# Mutations in a minibinder designed against an SseB N-terminal domain-containing protein

Target sequence: MAEEKMDWLEDLNSLNKELEQRILEANEDKTLVKWSKLLPDLMTAEILMVGQFSGVKNANGEEALGILMLQKDGKAIVPFFTNPERIKALVTPEKNKFDVLRVNAARFFMSIKGKSAVLNPFSPYTRVFSPFEIKVLAAEYIDKAPPVENSGAAVKPE

Starting binder sequence: MNKKDVKLGVLILFFNKDGKGLEPPEFESEEEREKFLEIFKDFAEWFLELFEEFLEEEEEEEN

Predicted structure:
């Protein structure tokens, strides 16, 4: 059945559902007050990245990971997602063509300093983050972030 | 964001689970960067095919 193509992601279907609803409501708020109120919760949440683990390590033993990136006007914009449903809006549900990494949003922002990011692209739950916002938010929240290794292995396909 | 204004790429990060997490790369040259990008060539091609489908879909909606 078609469900089997994404079965290992179904355990994450509830990830960030309450936050996602708040994002939808915040995107309808022209005053941006609702976005300001949800940002602390977003920055302490775990989000999803889409990419591919390579199995290739540098001299320091760190594995190279290739992350999907969008470019607009020569500027990099890195997508990130609240849950698997948002990934499906960008990546058709085809089997084991990609890996998903679950990571705290502040650590994600720290990893991409100098670039823009877009939450849940091509959906009503989307928001673009500028390089300045990413720098400021990462600096503010990184010391509150949980350890990185606590989430990644659970979402990787075999 | 408008699909027609967007191009695809791959961002390389280095994963270090010993508590430092995801780190941006420090390449000594563009040639080194391109050698690492070659590792993800098939992944990027797969994603490009997917994105071309998104572009066709958007053009139909505009009409």

The target is an SseB protein N-terminal domain-containing protein from an Oscillospiraceae bacterium, possibly a single domain of it. The 63-residue binder starts with its first strand hydrogen-bonded, backbone to backbone, to the target strand running from E63 to Q71. The binder's helix lies across target G51 to V56, A64 to L68 and A89 to F98, and its N-terminal loop sits near target F122.

All structures here are models, and each gain, loss or retention of binding is a computed verdict, not a measurement. Every mutant is compared with the parent sequence, the best design up to that point.

## F43I and F54W

Changing F to I at position 43 and F to W at position 54 leaves predicted binding about the same. In the binder's helix, I43 meets target G51, Q52 and F98 as the phenylalanine does, suggesting that an aliphatic side chain can serve here. The larger W54 trades target A89 for L90 and F122, while a few contacts elsewhere lapse. Neither mutation is kept.

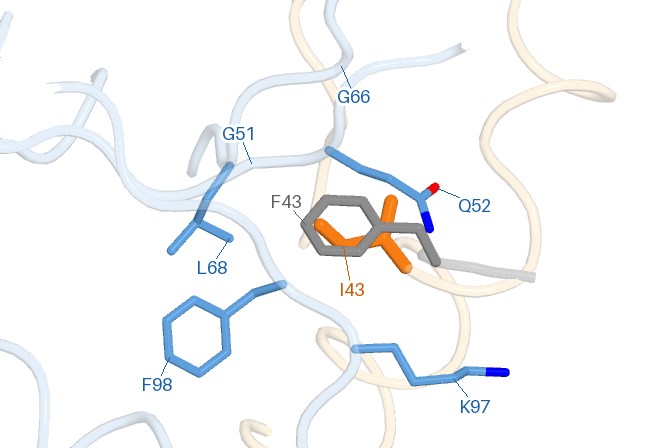
F to I at position 43 near target G51, Q52 and F98, with the old side chain gray, the new one orange and target residues blue. Each close-up shows one of several predicted models, with close polar atoms joined by dashes; a bond that most other predictions lack is treated as absent in the text.

## L13Q and F47K

With L to Q at position 13 and F to K at position 47, the mutant comes out behind in the prediction. It has no reliable bound model. In the parent, strand residue L13 touches target I67 and S111, and helix residue F47 rests against target L68, L90 and V91. Polar groups would probably be costly to bury on these largely nonpolar surfaces, though either mutation could be responsible.

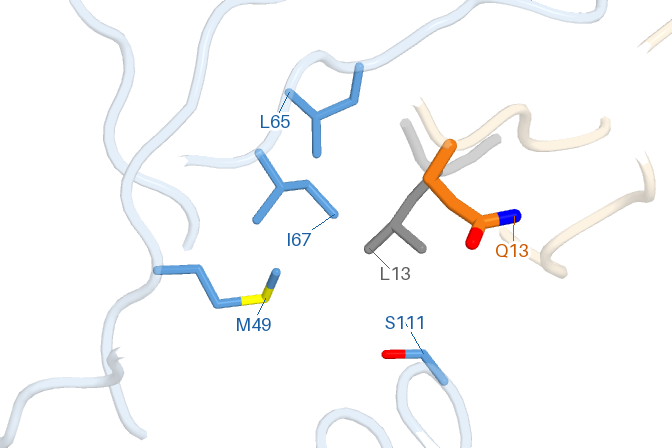
L to Q at position 13, with target M49, L65, I67 and S111.

## G19R and F40H

The mutant carrying G to R at position 19 and F to H at position 40 is predicted to bind more weakly. Its placement on the target is uncertain. Loop residue G19 only grazes target E149, whereas helix residue F40 covers target S54, A64, L65 and G66. The more polar histidine may cover that surface poorly, or the loop may need glycine's flexibility.

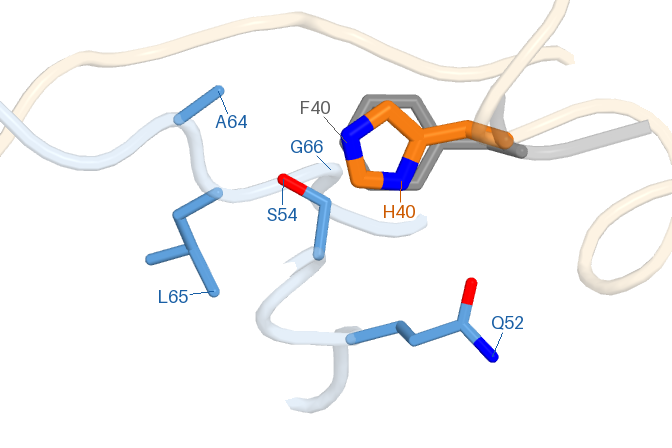
F to H at position 40, with target Q52, S54, A64, L65 and G66.

## K7E and W46Y

Combining K to E at position 7 with W to Y at position 46 puts the mutant ahead in the prediction. The strand's backbone hydrogen bond from position 7 to target Q71 survives the charge reversal. In the helix, Y46 loses tryptophan's contact with target V91 but still lies against K97 and F98 and hydrogen-bonds to E94. These contacts do not explain the gain. Both mutations enter the parent sequence.

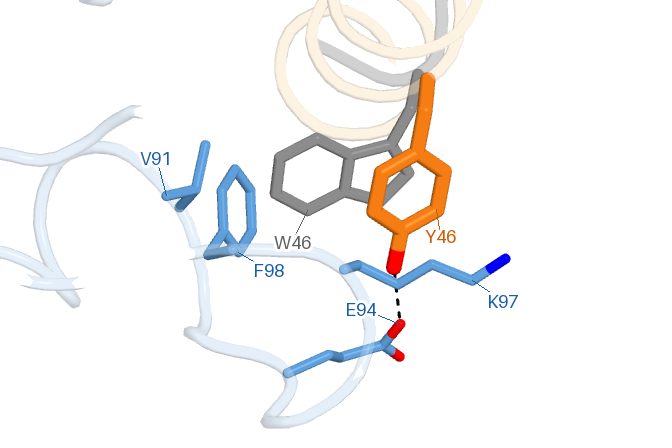
W to Y at position 46, with target V91, E94, K97 and F98.

## M1L

Changing M to L at position 1 makes no appreciable difference to predicted binding. Leucine stays against target V118 and F122 but no longer reaches I77. Either nonpolar residue seems adequate at the tip of this loop, and the parent retains M1.

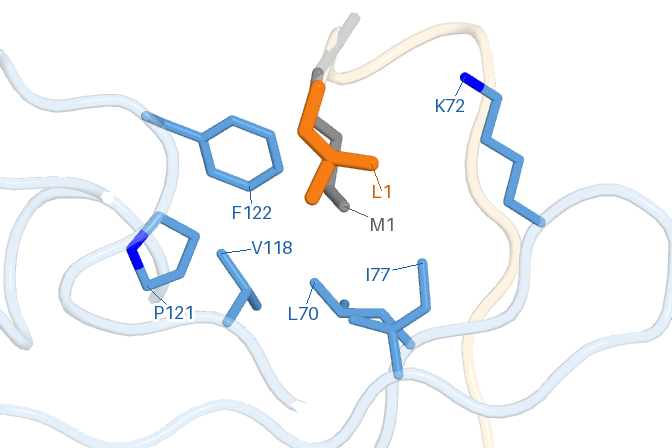
M to L at position 1, with target I77, V118 and F122.

## F14K

The single mutation F to K at position 14 comes out behind in the prediction. No dependable model of the complex emerges. The parent's ring projects from the binder's strand against target N58, E62 and A64. Lysine might seem a natural partner for E62, but the result suggests that a broad nonpolar side chain is worth more here than a complementary charge.

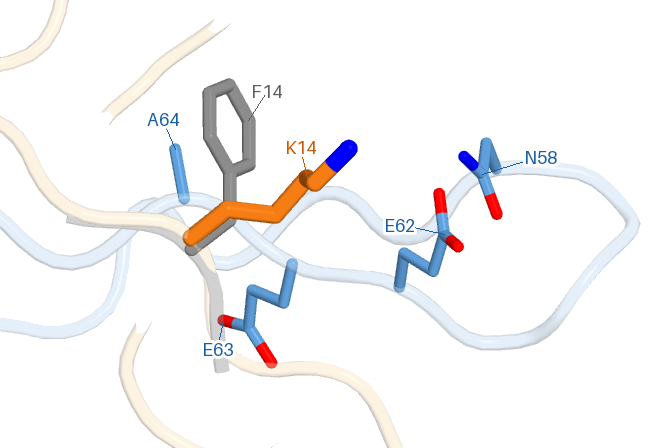
F to K at position 14, with target N58, E62, E63 and A64.

## E7K, Y46V and F51L

Together, E to K at position 7, Y to V at position 46 and F to L at position 51 are predicted to weaken binding. The reverted K7 keeps its backbone bond to target Q71. V46 touches only target N96, giving up E94, K97 and F98. Target L90 loses contact with both position 51 and binder F47. Shrinking both helix side chains plausibly loosens the fit, although the reversion may also contribute.

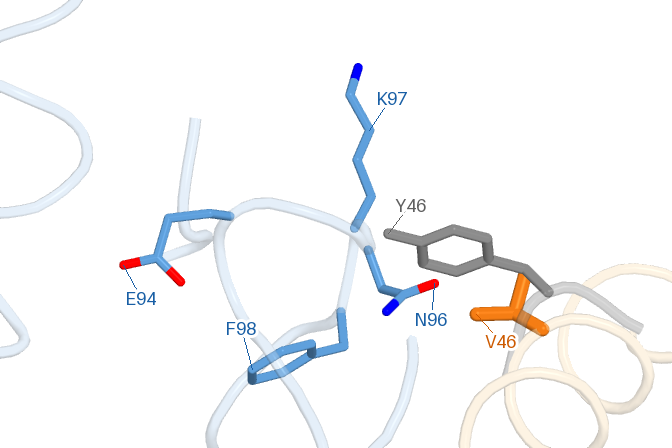
Y to V at position 46, with target E94, N96, K97 and F98.

## L11M and F14S

Weaker binding is predicted for L to M at position 11 paired with F to S at position 14. The mutant cannot be placed on the target with confidence. In the parent strand, L11 fits among target M69, V78 and K115. Serine removes the ring beside target N58, E62 and A64, as lysine does, which could be enough to explain the result and leaves methionine's effect unknown.

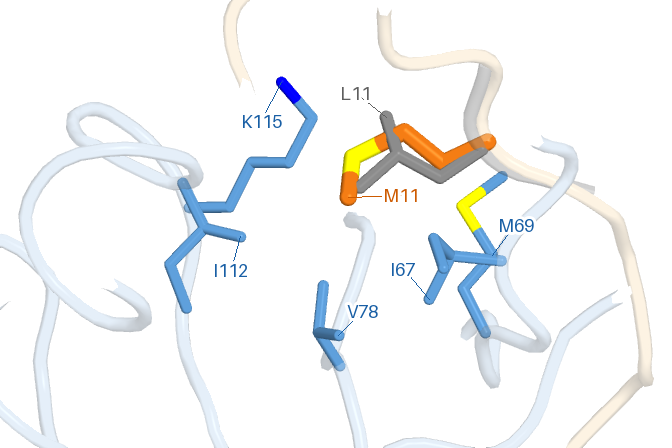
L to M at position 11, with target I67, M69, V78 and K115.

## K3R, F15A and L50Q

The mutant with K to R at position 3, F to A at position 15 and L to Q at position 50 is predicted to bind more tightly. R3 stays against target F122 and adds a hydrogen bond to the backbone of A89. A15 gives up target F53 and V148 but preserves the backbone pairing with E63. Q50 leaves target F98, still touches V91 and hydrogen-bonds to T92, whose backbone binder Y46 now also reaches. The added polar contacts may outweigh the lost ring, though no mutation is isolated. All three are carried forward.

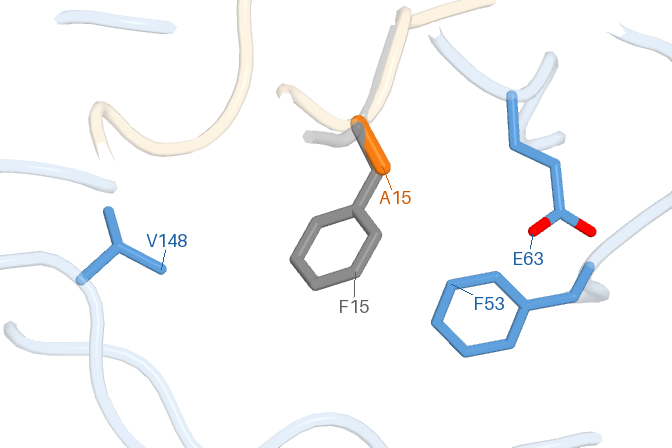
F to A at position 15, with target F53, E63 and V148.

## N16S and F54L

N to S at position 16 with F to L at position 54 comes out ahead in the prediction. Strand residue 16 only brushes target E62 in either form. In the helix, L54 retains target L90 but loses A89 and V91. The contacts offer no clear reason for the improvement, though they suggest position 54 needs no ring. The parent takes both mutations.

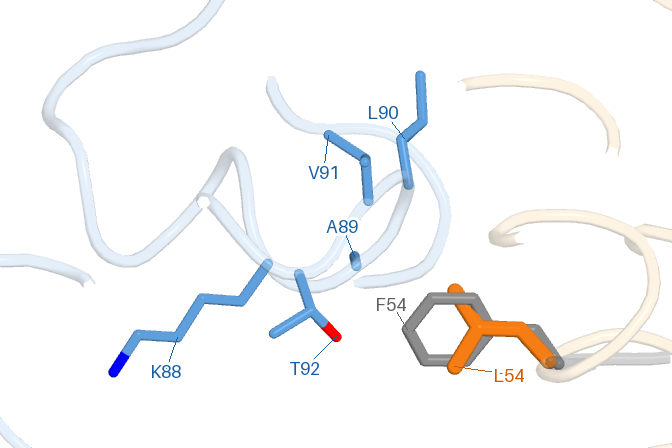
F to L at position 54, with target A89, L90 and V91.

## L11P and A15I

Introducing L to P at position 11 and A to I at position 15 sets the mutant behind in the prediction. P11 touches target G66 in place of M69, V78 and K115, and the backbone bond to target I67 passes to binder I12. Binder L13 unpairs from target L65, and I15 leaves E63 to lie against E62. Proline lacks a backbone NH and probably forces this shift in strand register, though I15 may share the responsibility.

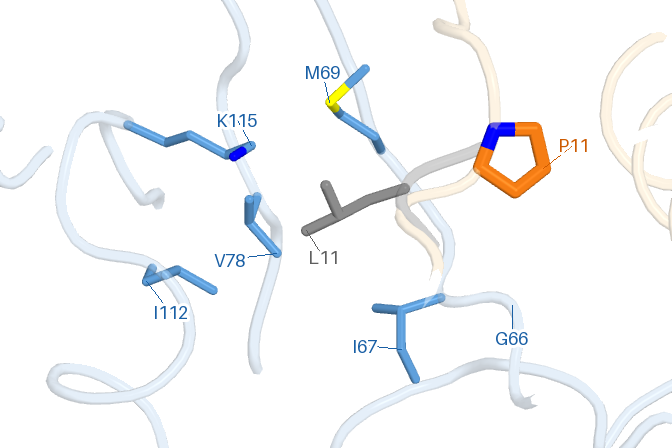
L to P at position 11, with target G66, I67, M69, V78 and K115.

## L11V and K17F

A mutant with L to V at position 11 and K to F at position 17 is predicted to bind more weakly. V11 preserves the pairing with target I67 and touches M69 and K115, but falls short of V78. Loop residue K17 only skims target N60 to E62, while F17 meets target F53 and G152. An underfilled pocket at position 11 may cost more than the new ring supplies, or the loop may prefer lysine.

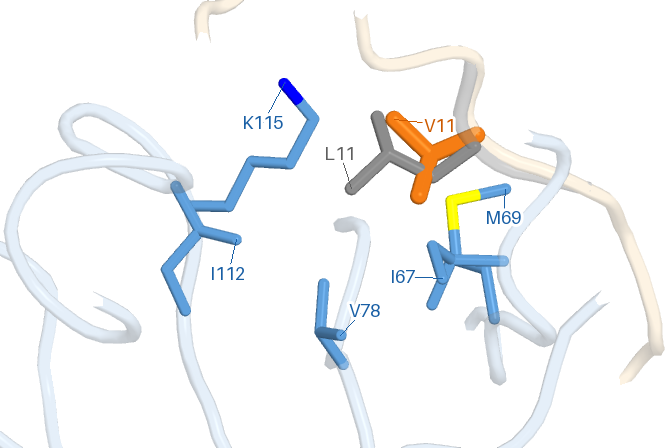
L to V at position 11, with target I67, M69, V78 and K115.

## R3L and P24S

The prediction is essentially unchanged by R to L at position 3 and P to S at position 24. L3 keeps target F122 but cannot make arginine's hydrogen bond to A89. Loop residue 24 has only marginal contact with target S111 in either form. The A89 bond thus looks dispensable, unless new contacts from binder A15 and K17 to target F53 compensate. The parent stays as it is.

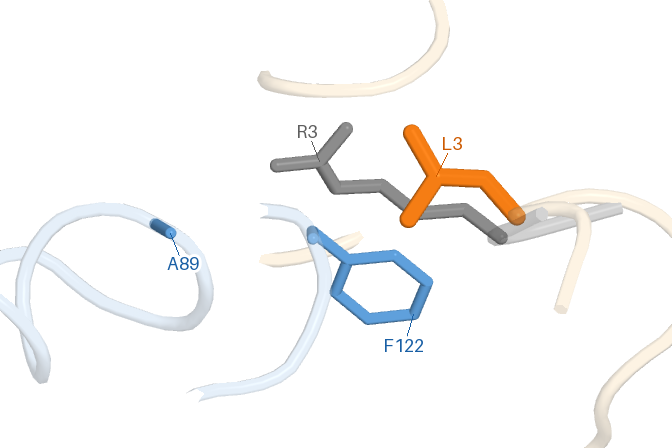
R to L at position 3, with target A89 and F122.

## F40I and Q50S

Changing F to I at position 40 and Q to S at position 50 leaves the mutant behind in the prediction. I40 retains target Q52 and G66 but loses S54, A64 and L65, and binder I39 parts from target V56. S50 still touches target V91 and hydrogen-bonds to T92. Position 40 is therefore the likelier cause, since a branched side chain covers this shallow surface less fully than a flat ring.

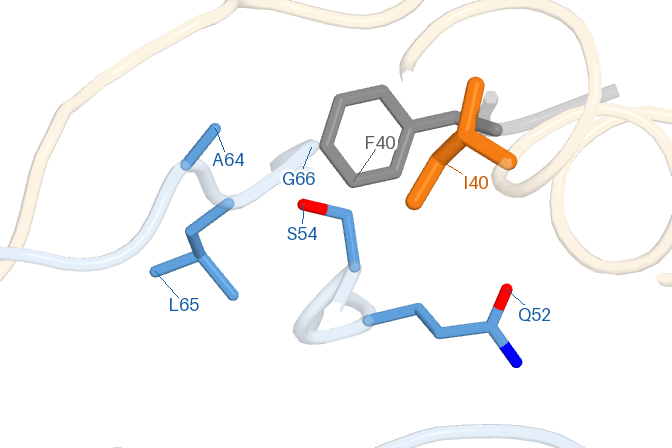
F to I at position 40, with target Q52, S54, A64, L65 and G66.

## L8I and Y46F

With L to I at position 8 and Y to F at position 46, the mutant is predicted to be level with its parent. Strand residue 8, previously at the fringe of target M69 to Q71, now touches L68. F46 keeps target K97 and F98 and adds V91 and E94, suggesting that the ring matters more than its hydroxyl. Neither mutation is adopted.

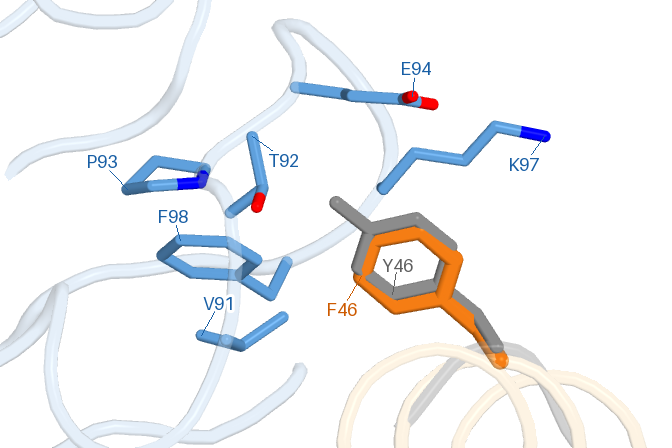
Y to F at position 46, with target V91, E94, K97 and F98.

## P24N

Tighter binding is predicted for P to N at position 24. Where proline hardly meets target S111, asparagine hydrogen-bonds to its backbone, a bond the shorter serine does not make. Binder A15 and K17 also gain contact with target F53, and K17 pairs with the backbone of target A153. The gain plausibly reflects both the new bond and a resettling of the nearby loop. N24 joins the parent sequence.

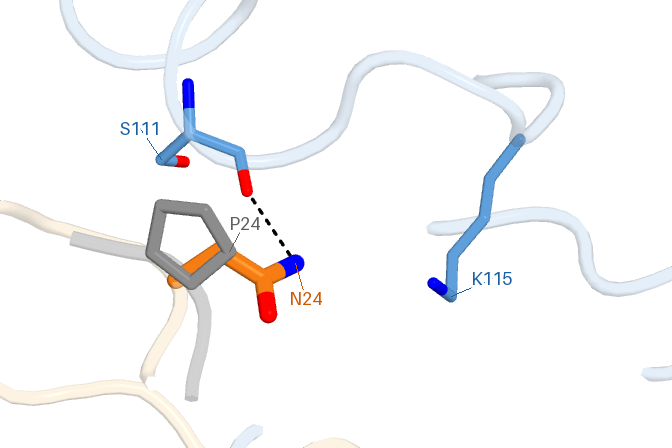
P to N at position 24, with target S111 and K115.

## R3H

R to H at position 3 comes out behind in the prediction. Histidine reproduces arginine's hydrogen bond to the target A89 backbone and its contact with F122, so the local contacts do not account for the drop. Elsewhere some contacts form, while binder K17 loses target A153 and binder Q50 loses target V91. R3 remains.

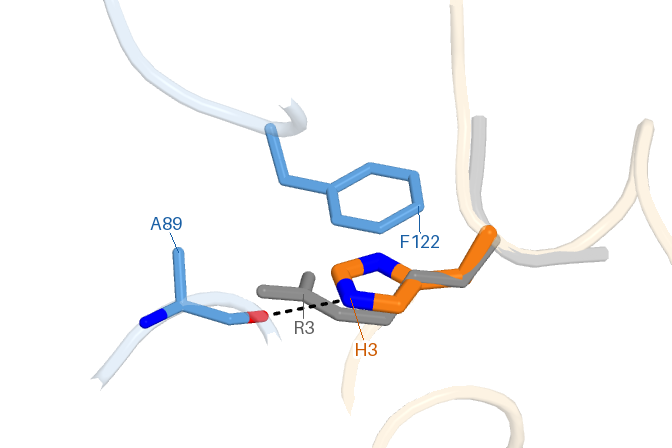
R to H at position 3, with target A89 and F122.

## K17A and G21D

The mutant with K to A at position 17 and G to D at position 21 is predicted to bind far more weakly. No trustworthy bound arrangement is found. The parent's K17 forms a salt bridge with target E63 and lies against F53 and A153, which alanine's short side chain could hardly match. G21, in the binder's second strand, sits just beside target E62, where aspartate would bring like charges together. Either effect, or both, could explain the loss.

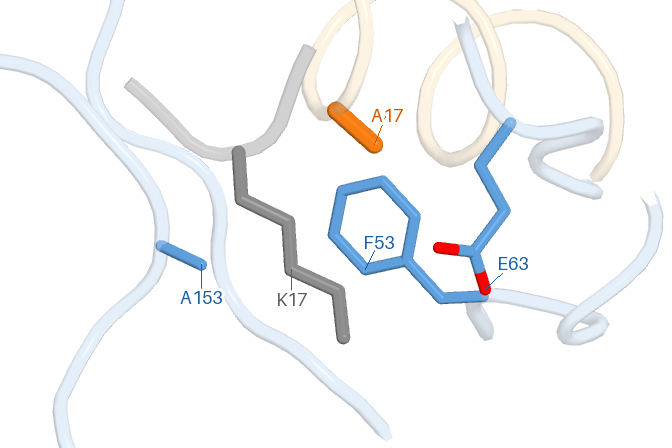
K to A at position 17, with the mutant laid onto the parent's pose beside target F53, E63 and A153.

## Final design

The best design has the following sequence: MNRKDVELGVLILFASKDGKGLENPEFESEEEREKFLEIFKDFAEYFLEQFEELLEEEEEEEN

It carries K to R at position 3, K to E at 7, F to A at 15, N to S at 16, P to N at 24, W to Y at 46, L to Q at 50 and F to L at 54. It comes out far ahead of the starting binder in the prediction, and its interface is modelled with confidence.

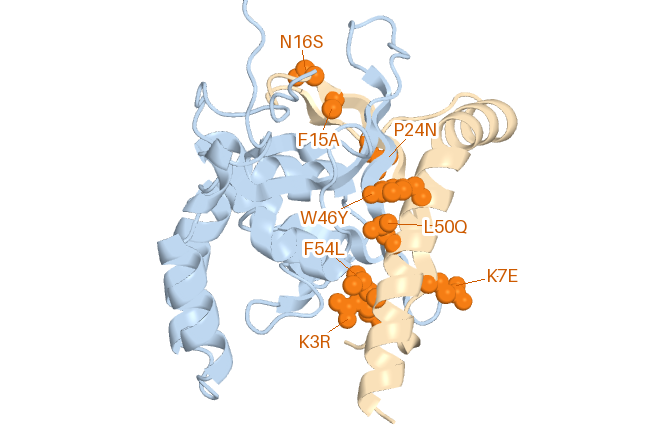
The final complex, with the target pale blue, the binder pale orange and side chains that differ from the start as orange spheres.

## What the target wants from a binder

The predictions favor an unbroken binder strand whose positions 7, 9, 11, 13 and 15 pair with target Q71, M69, I67, L65 and E63. Its favored side chains are a leucine at 11 that reaches target V78, a nonpolar residue at 13 against I67 and phenylalanine at 14 beside N58, E62 and A64. Alanine suffices at 15.

On the binder's helix, they favor phenylalanine at 40 over target S54 and A64 to G66, an aromatic ring at 46 beside K97, and large nonpolar residues at 47 and 51 near L90. Positions 43 and 54 appear to accept aliphatic side chains, and 50 a polar one. At the edges, they favor asparagine at 24 for the target S111 backbone, lysine at 17 near E63, and arginine over histidine at 3.

The changes to avoid are proline in the paired strand, polar or smaller residues at 11, 13, 14, 40 and 47, and probably added negative charge near target E62. Of these, only the preference at position 14 is tested by a single mutation, and the rest are inferred from combined mutants.